# Designing a minibinder against SepF

Our target is SepF, a bacterial cell division protein, in this case from Acholeplasmataceae.

Here is the target sequence: MGFFSKSKQQTTRELPNYQKESITNSFERIIFEHITTDEDEYIMTLAQELLSGNPLVLNFEEQSPDSANKIMAFLSGVIFAVEGQIVQISQKVFLFAREQDFKDGTLKQFIDEYKE

And here is our starting design, an 87-residue minibinder: NEVEGSYTVNVNVFERNGKIAFVIIFIIVDSNGNDYMLVYQVKPEELEDAFEKAKEMAEEIADEDIKEEVLEDLEELLEEVLEELAQ

The predicted pose of the binder on its target:
């Protein structure tokens, strides 16, 4: 894939990675989803976000019990694989995140403020 | 299609290399469309406490027929899981 080699000639400006020290906190990486489908392909995209280190805040308000169980059961397996947690933050809203993503305290702060 | 007092009560068991985790999922919808959703992620030693909390929540279900069925299923499910762990 040679598409990228020519654009590098224009990086005489400041390099993006020079200023990027992975300072994004876990709250800033949260993906908020109001769930409207339980199709397998959609559920897989949610799983991929978790595996990539993006916490999920999922709202199940529009889901039937069977659909909510299907999605929750699948993501539970993903959470187990990444040693993560499922935190209920309101009646139908749940946060999913890897264990390490809780360490900077921003997810806990978000959870506490959401429940207010 | 309107839901006429439905529910789902499940325990998902995950095991790898001797580590076991449970995810208990309770989703109950009464005949008016109000619903109760609880998800507990617990280790084996926390299992009975989680089921006790689930029973406490089930006692608050307004629909008496659904409440009785949920409580009965919770007891049966706990017994099945405990038997499997005792092996």
């Amino acid at each position: 894939m040679g598409f990228f080699s020519k654009s590098k000639q224009q990086t005489t400006r400041e390099l993006p990675n020079y200023q990027k020290e992975s300072i994004t906190n876990s709250f800033e990486r949260i993906i908020f989803e109001h769930i409207t489908t339980d199709e397998d392909e959609y559920i897989m995209t949610l799983a991929q976000e978790l595996l990539s280190g993006n916490p999920l805040v999922l709202n199940f308000e529009e889901q039937s019990p069977d659909s909510a169980n299907k999605i929750m059961a699948f993501l539970s397996g993903v959470i187990f694989a990444v040693e993560g947690q499922i935190v209920q933050i309101s009646q139908k809203v749940f946060l999913f995140a890897r264990e390490q993503d809780f360490k900077d305290g921003t997810l806990k702060q978000f959870i506490d403020e959401y429940k207010e | 299609n309107e839901v006429e007092g439905s529910y789902t009560v499940n325990v998902n068991v995950f095991e790898r290399n001797g580590k076991i985790a449970f995810v208990i999922i309770f989703i109950i919808v009464d005949s008016n469309g109000n619903d109760y959703m609880l998800v507990y992620q617990v280790k084996p030693e926390e299992l009975e406490d989680a089921f006790e909390k689930a029973k406490e929540m089930a006692e608050e279900i307004a629909d008496e027929d659904i409440k009785e069925e949920v409580l009965e299923d919770l007891e049966e499910l706990l017994e099945e899981v405990l038997e499997e762990l005792a092996q």

The site on SepF combines a helical face, running from P65 to A81, with a strand carrying Q85, I86 and Q88, nearby F94, and the adjoining loops. The binder meets it with three strands. Its F14, V23, I25 and I27 lie along the target's helix, while its M37, V39 and Q41 run beside the target's strand.

Every structure and effect we discuss comes from a structural model, so these are likely but unverified predictions. Each trial changes the best design so far, the incumbent, and is compared with it. Substitutions are always in the binder.

## Trial 1: M57F

If we introduce M57F, the predicted verdict for binding is improvement. This position, in the binder's first helix, makes no lasting contact with SepF as either residue. Elsewhere, the binder's M37 gains packing on the target's M72 and a backbone hydrogen bond to Q91, while its I27, V29 and D35 each lose a packing contact. The ring may settle the binder's own fold, but the contacts offer no clear explanation. F57 joins the incumbent.

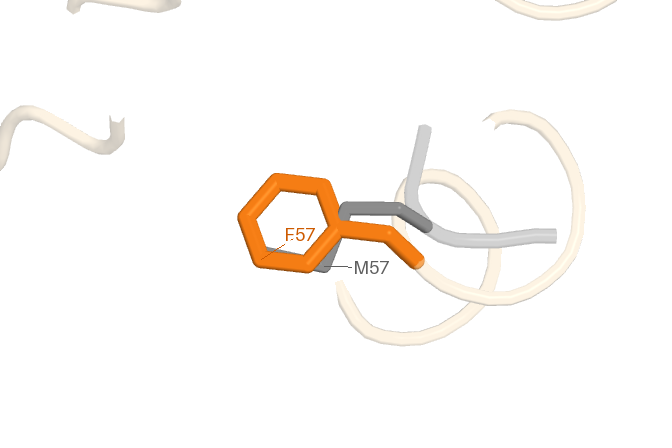
M57F, with the old side chain in gray and the new in orange; target residues, blue in these close-ups, are too distant to appear. Dashes in these pictures mark polar contacts in a single prediction; the description keeps to bonds found in a majority of the models.

## Trial 2: A21I and Q41N

Model A21I together with Q41N, and the verdict is strongly detrimental. The binder no longer finds a reliable position on SepF. In the incumbent, A21 on strand 2 rests against the target's F80, and Q41 on strand 3 hydrogen-bonds to the target's backbone at G84 and I86. Isoleucine adds bulk, and asparagine shortens the amide's reach by one carbon. This pair alone cannot tell us which matters, and we keep neither.

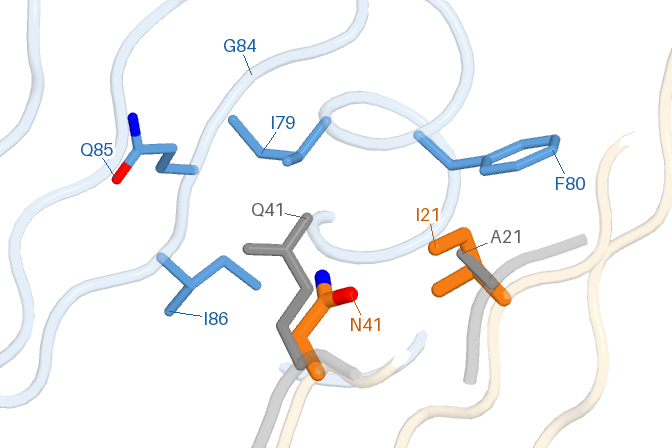
Q41N and A21I, with the target's I79, F80, G84, Q85 and I86.

## Trial 3: F14Y and Q41L

In the variant with F14Y and Q41L, predicted recognition of the target is poorer. On strand 1, Y14 keeps phenylalanine's packing against the target's S76, G77 and F80, and adds a hydrogen bond to the backbone of A73. L41 touches the target's I79 but gives up both of glutamine's hydrogen bonds. The binder's M37 and V39 also each lose a backbone bond, though its D35 gains one. A loosened strand 3 is a plausible cause, but the substitutions are not separated. The incumbent stays.

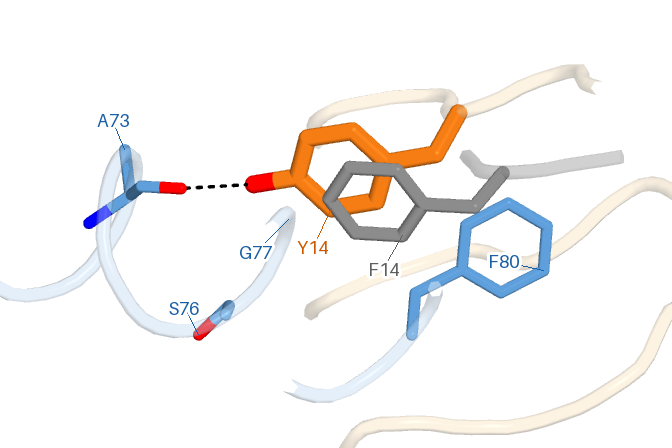
F14Y, with the target's A73, S76, G77 and F80.

## Trial 4: Q41H

So here's the deal with Q41H: it is predicted to bind the target worse. Histidine keeps the hydrogen bond to the target's I86 backbone and leans on Q85, but loses the bond to G84. A rigid ring probably cannot bridge both backbone sites as a flexible amide does. We keep glutamine.

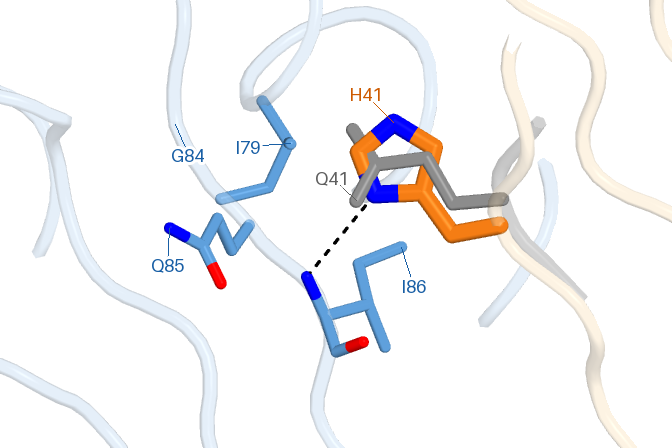
Q41H, with the target's I79, G84, Q85 and I86.

## Trial 5: V39A

Introduce V39A, and we expect a severe impairment of binding. The model cannot place this variant with confidence. The binder's V39 packs against the target's M72 and F94 and makes a backbone hydrogen bond to Q88. Alanine could still make that bond, so the likelier problem is the gap left by two missing methyl groups. Valine stays.

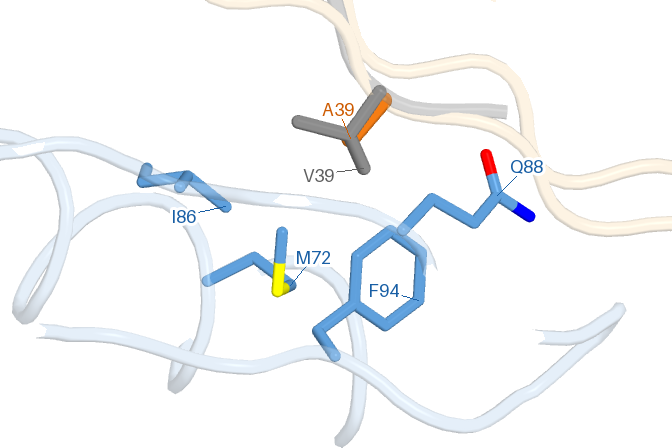
V39A, with the target's M72, I86, Q88 and F94.

## Trial 6: F14L and I27P

We evaluate F14L with I27P, and the computed verdict is heavily detrimental. No convincing complex forms. Leucine removes the flat ring lying over the target's S76, G77 and F80. Proline replaces the isoleucine that meets the target's P65 and takes a backbone hydrogen-bond donor out of strand 2. Either could be responsible, and both are dropped.

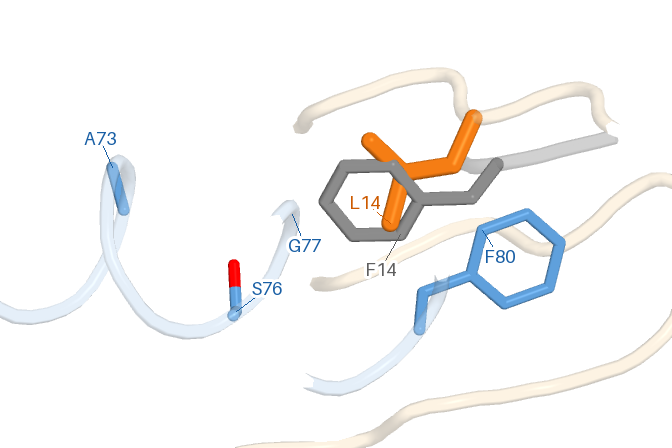
F14L, with the target's A73, S76, G77 and F80.

## Trial 7: F14K

With F14K, modelled recognition of SepF is far poorer. The binding position again becomes uncertain, this time from a single substitution. The target's G77 has no side chain, leaving a shallow surface beside S76 and F80 that a ring can cover. Lysine is narrow, flexible and charged, which probably suits that patch badly. F14 remains.

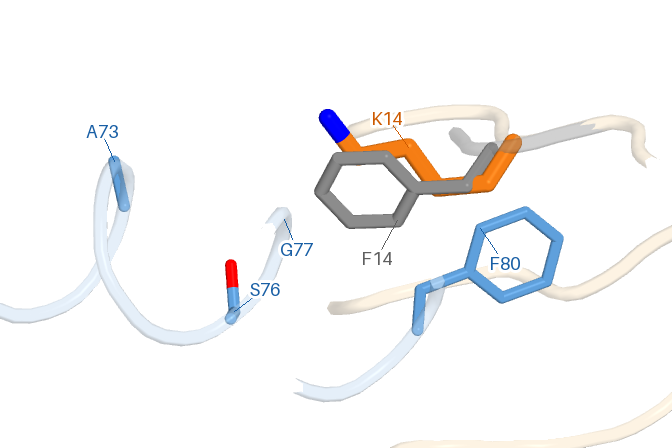
F14K, with the target's A73, S76, G77 and F80.

## Trial 8: N12Y and A21I

Here's the story with N12Y plus A21I: the model says it binds better. On strand 1, N12 only grazes the target's A73, whereas Y12 packs against it, plausibly covering more of the helix. I21 meets the target's F80, just as alanine does. We cannot divide the credit from this trial, but isoleucine can evidently fit here, which points suspicion at Q41N in trial 2. Both substitutions enter the incumbent.

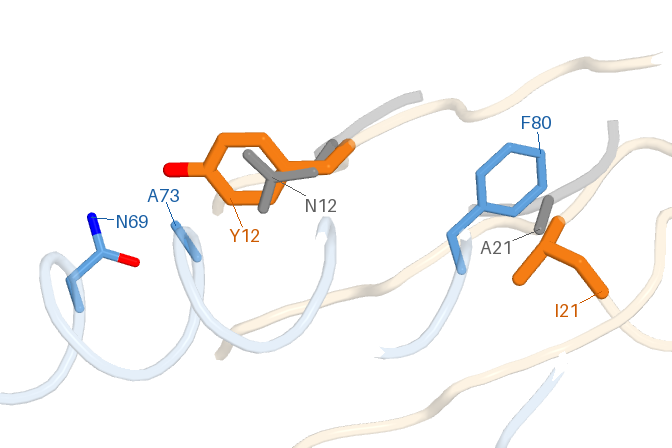
N12Y and A21I, with the target's N69, A73 and F80.

## Trial 9: V23L

If V23L goes in, the forecast for binding is a large impairment. We get no dependable complex. The binder's V23, on strand 2, sits against the target's S76. Leucine is also hydrophobic, but it reaches farther and favors strands less, so it may prop the surfaces apart. We keep valine.

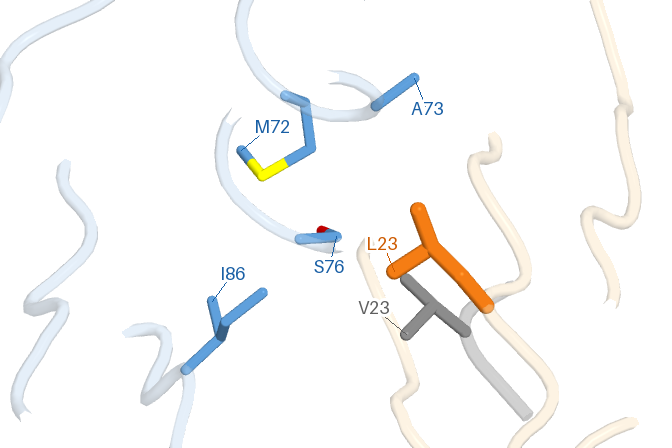
V23L, with the target's M72, A73, S76 and I86.

## Trial 10: E15Y and Y36F

Run E15Y with Y36F, and the predicted verdict is sharply detrimental. Position 15, on strand 1, merely brushes the target's F80 either way, and position 36, on strand 3, still packs on the target's Q91 without its hydroxyl. Elsewhere, the binder's I27 regains contact with the target's A68, but M37 and V39 lose backbone bonds to the target's Q91 and Q88. Weaker strand pairing may explain the drop, though we cannot assign it to either substitution. Neither is kept.

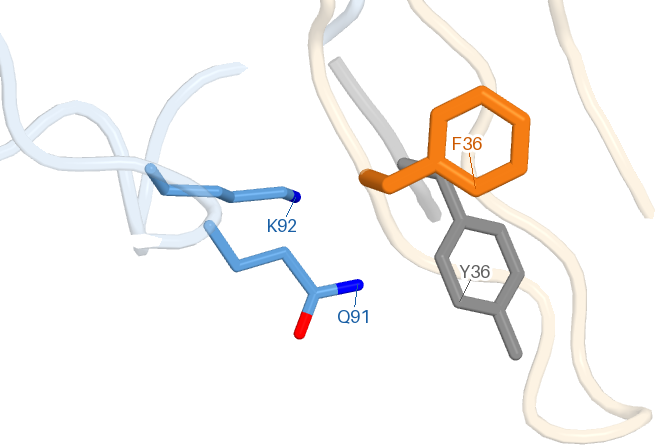
Y36F, with the target's Q91 and K92.

## Trial 11: D35E

In the D35E variant, recognition is expected to be much poorer. The binder's D35, on strand 3, forms a salt bridge with the target's K92. Glutamate preserves it and even adds packing there. However, the binder's M37 loses its packing on the target's M72 and K92, along with its backbone bond to Q91. The extra carbon seems to keep the charge pair at the expense of the neighboring fit. Aspartate stays.

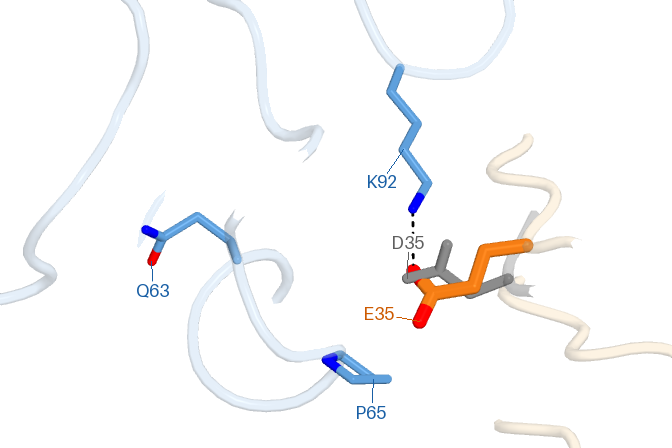
D35E, with the target's Q63, P65 and K92.

## Trial 12: Q41E

Now the deal with Q41E: it is predicted to bind far worse. The model loses any firm placement. Glutamate has nearly glutamine's shape, but its charged end cannot donate hydrogen bonds. If the binder's Q41 donates to backbone carbonyls at the target's G84 and I86, this substitution leaves oxygen facing oxygen. The incumbent is unchanged.

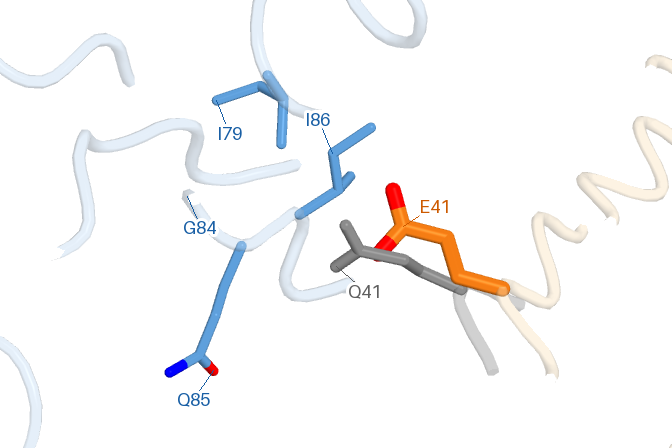
Q41E, with the target's I79, G84, Q85 and I86.

## Trial 13: D35I

Bring in D35I, and the computed verdict is a major impairment. No reliable arrangement emerges. Isoleucine cannot form the salt bridge to the target's K92, and it brings a branched, greasy group to a largely polar corner. Taken with D35E, this suggests that both charge and length matter. We keep D35.

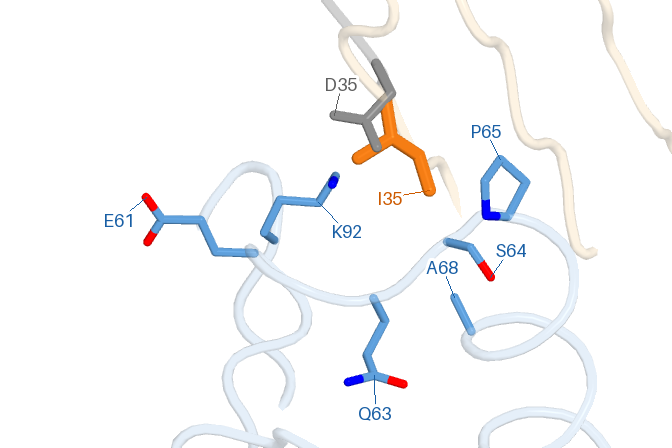
D35I laid onto the earlier design's pose, with the target's E61, Q63, S64, P65, A68 and K92.

## Trial 14: E64D

We model E64D, and the verdict comes back beneficial. This binder loop position has no steady contact with SepF before or after. The only interface change is that the binder's M37 stops packing on the target's M72, which does not explain a gain. Aspartate may simply suit the loop better. D64 is carried forward.

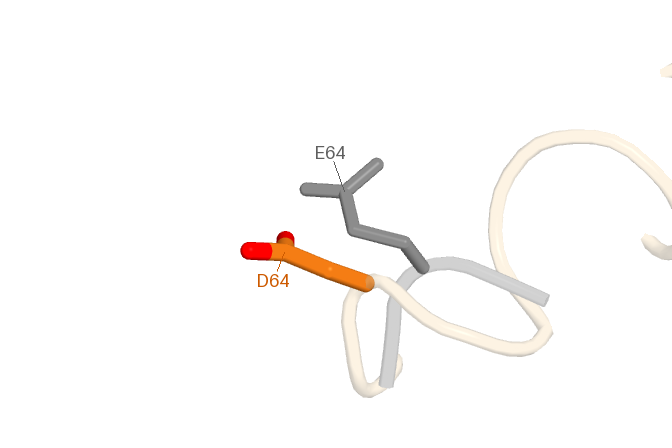
E64D, with no target residue near enough to be drawn.

## Trial 15: I25R

With I25R, predicted recognition is far poorer. The variant has no well-defined position on the target. The binder's I25, on strand 2, packs against the target's M72 and A73, both nonpolar. Arginine would push a long, charged side chain into that contact, probably costing both fit and favorable contact with water. Isoleucine remains.

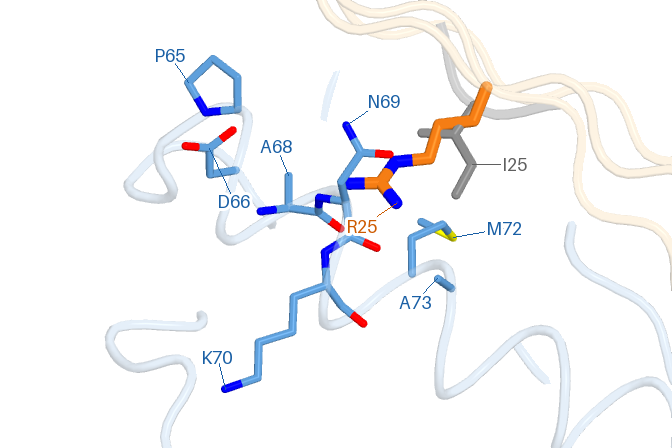
I25R laid onto the earlier design's pose, with the target's helix, including N69, M72 and A73.

## Trial 16: Y40L and D49E

So what about Y40L with D49E? It is predicted to bind the target better. Neither position 40, on strand 3, nor position 49, in the first helix, holds a contact with SepF in either design. The binder's D35 does gain packing on the target's P65. A small adjustment of the fold is possible, but we cannot say which substitution helps. Both join the incumbent.

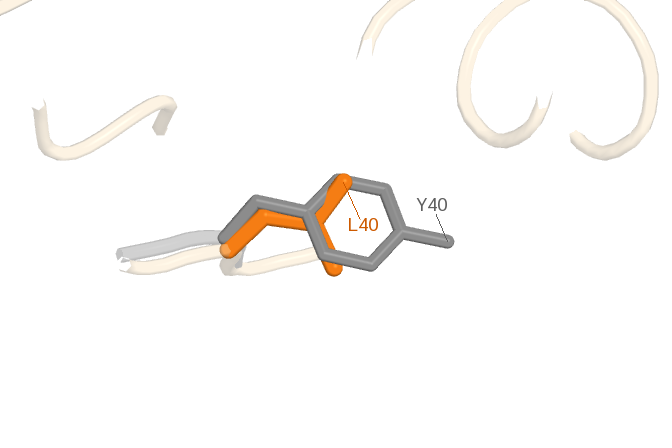
Y40L, with no target residue close enough to show.

## Trial 17: Q41F

If we make Q41F, the expected result for binding is a large impairment. Phenylalanine packs against the target's S76, I79, F80 and I86, but forfeits the hydrogen bonds to the G84 and I86 backbone. Touching more residues apparently does not make up for leaving those polar groups without their partner. Glutamine stays.

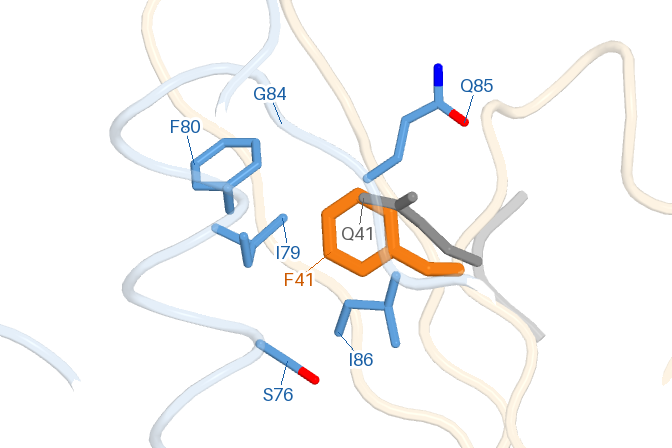
Q41F, with the target's S76, I79, F80, G84, Q85 and I86.

## Trial 18: R16I and I27V

Test R16I with I27V, and the modelled verdict is strongly detrimental. The complex can no longer be predicted confidently. The binder's R16, on strand 1, lies against the target's F80, and its I27 meets the target's P65. Both replacements are smaller and might fall short of their partners, but their effects are not separated. We retain neither.

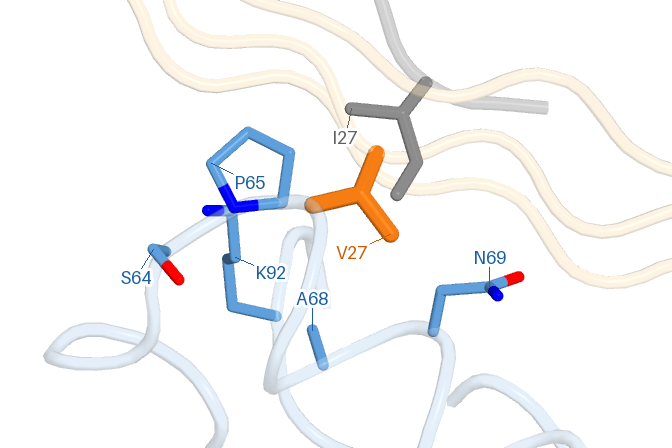
I27V, with the target's S64, P65, A68, N69 and K92.

## Trial 19: I21A

In the I21A variant, predicted recognition is essentially intact. Alanine, like isoleucine, packs on the target's F80, so the extra bulk appears to add little. That suggests N12Y supplied most of the gain in trial 8. With no clear advantage to reverting, the incumbent keeps I21.

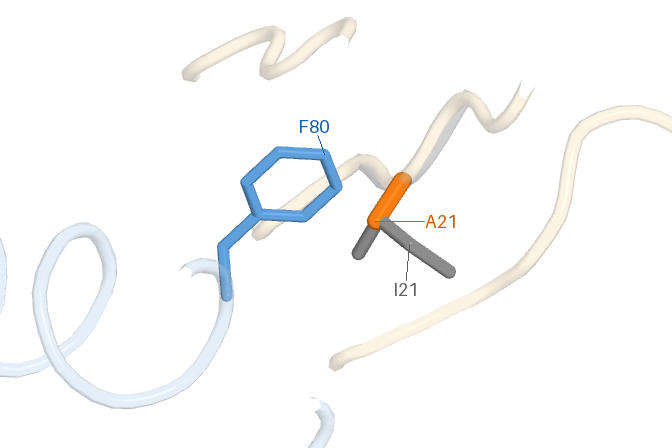
I21A, with the target's F80.

## What SepF wants from a binder

The best design overall comes from trial 16. It carries N12Y, A21I, Y40L, D49E, M57F and E64D, and is predicted to bind far better than the start, with a confidently modelled interface.

Here is its sequence: NEVEGSYTVNVYVFERNGKIIFVIIFIIVDSNGNDYMLVLQVKPEELEEAFEKAKEFAEEIADDDIKEEVLEDLEELLEEVLEELAQ

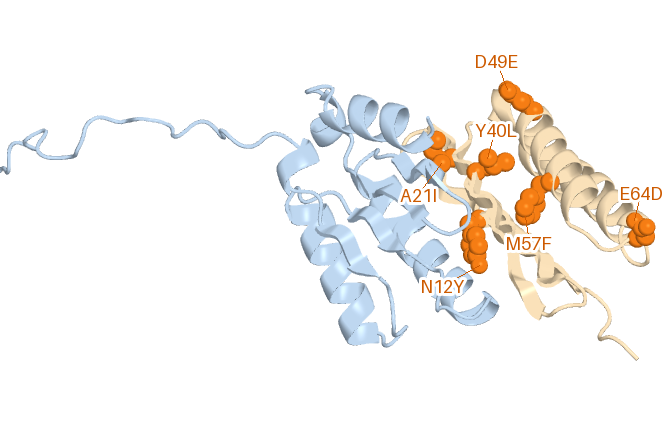
The final complex, with the target in pale blue, the binder in pale orange, and side chains that differ from the start as orange spheres.

Along the target's helix, the predictions favor aromatic rings and closely fitted hydrophobic side chains. The binder's Y12 covers the target's A73 and, in the final model, hydrogen-bonds to N69, while its F14 lies over the target's S76, G77 and F80. The binder's V23, I25 and I27 meet the target's S76, M72 and A73, and P65, respectively. Beside the target's F80, binder position 21 accepts alanine or isoleucine, R16 adds packing, and K19 pairs with the target's E83.

Along the target's strand, the predictions favor precise hydrogen bonding. The binder's M37 and V39 pair with the target through their backbones while packing on its F94. Glutamine at binder position 41 bridges the target's G84 and I86, and a short acid at position 35 meets the target's K92.

The models argue against positive charge at binder positions 14 and 25, a longer side chain at 23 or 35, a smaller one at 39, and trading the polar contacts at 35 and 41 for hydrophobic ones. Even conservative substitutions can be costly at this interface, while several predicted gains come from positions that make no steady contact with SepF.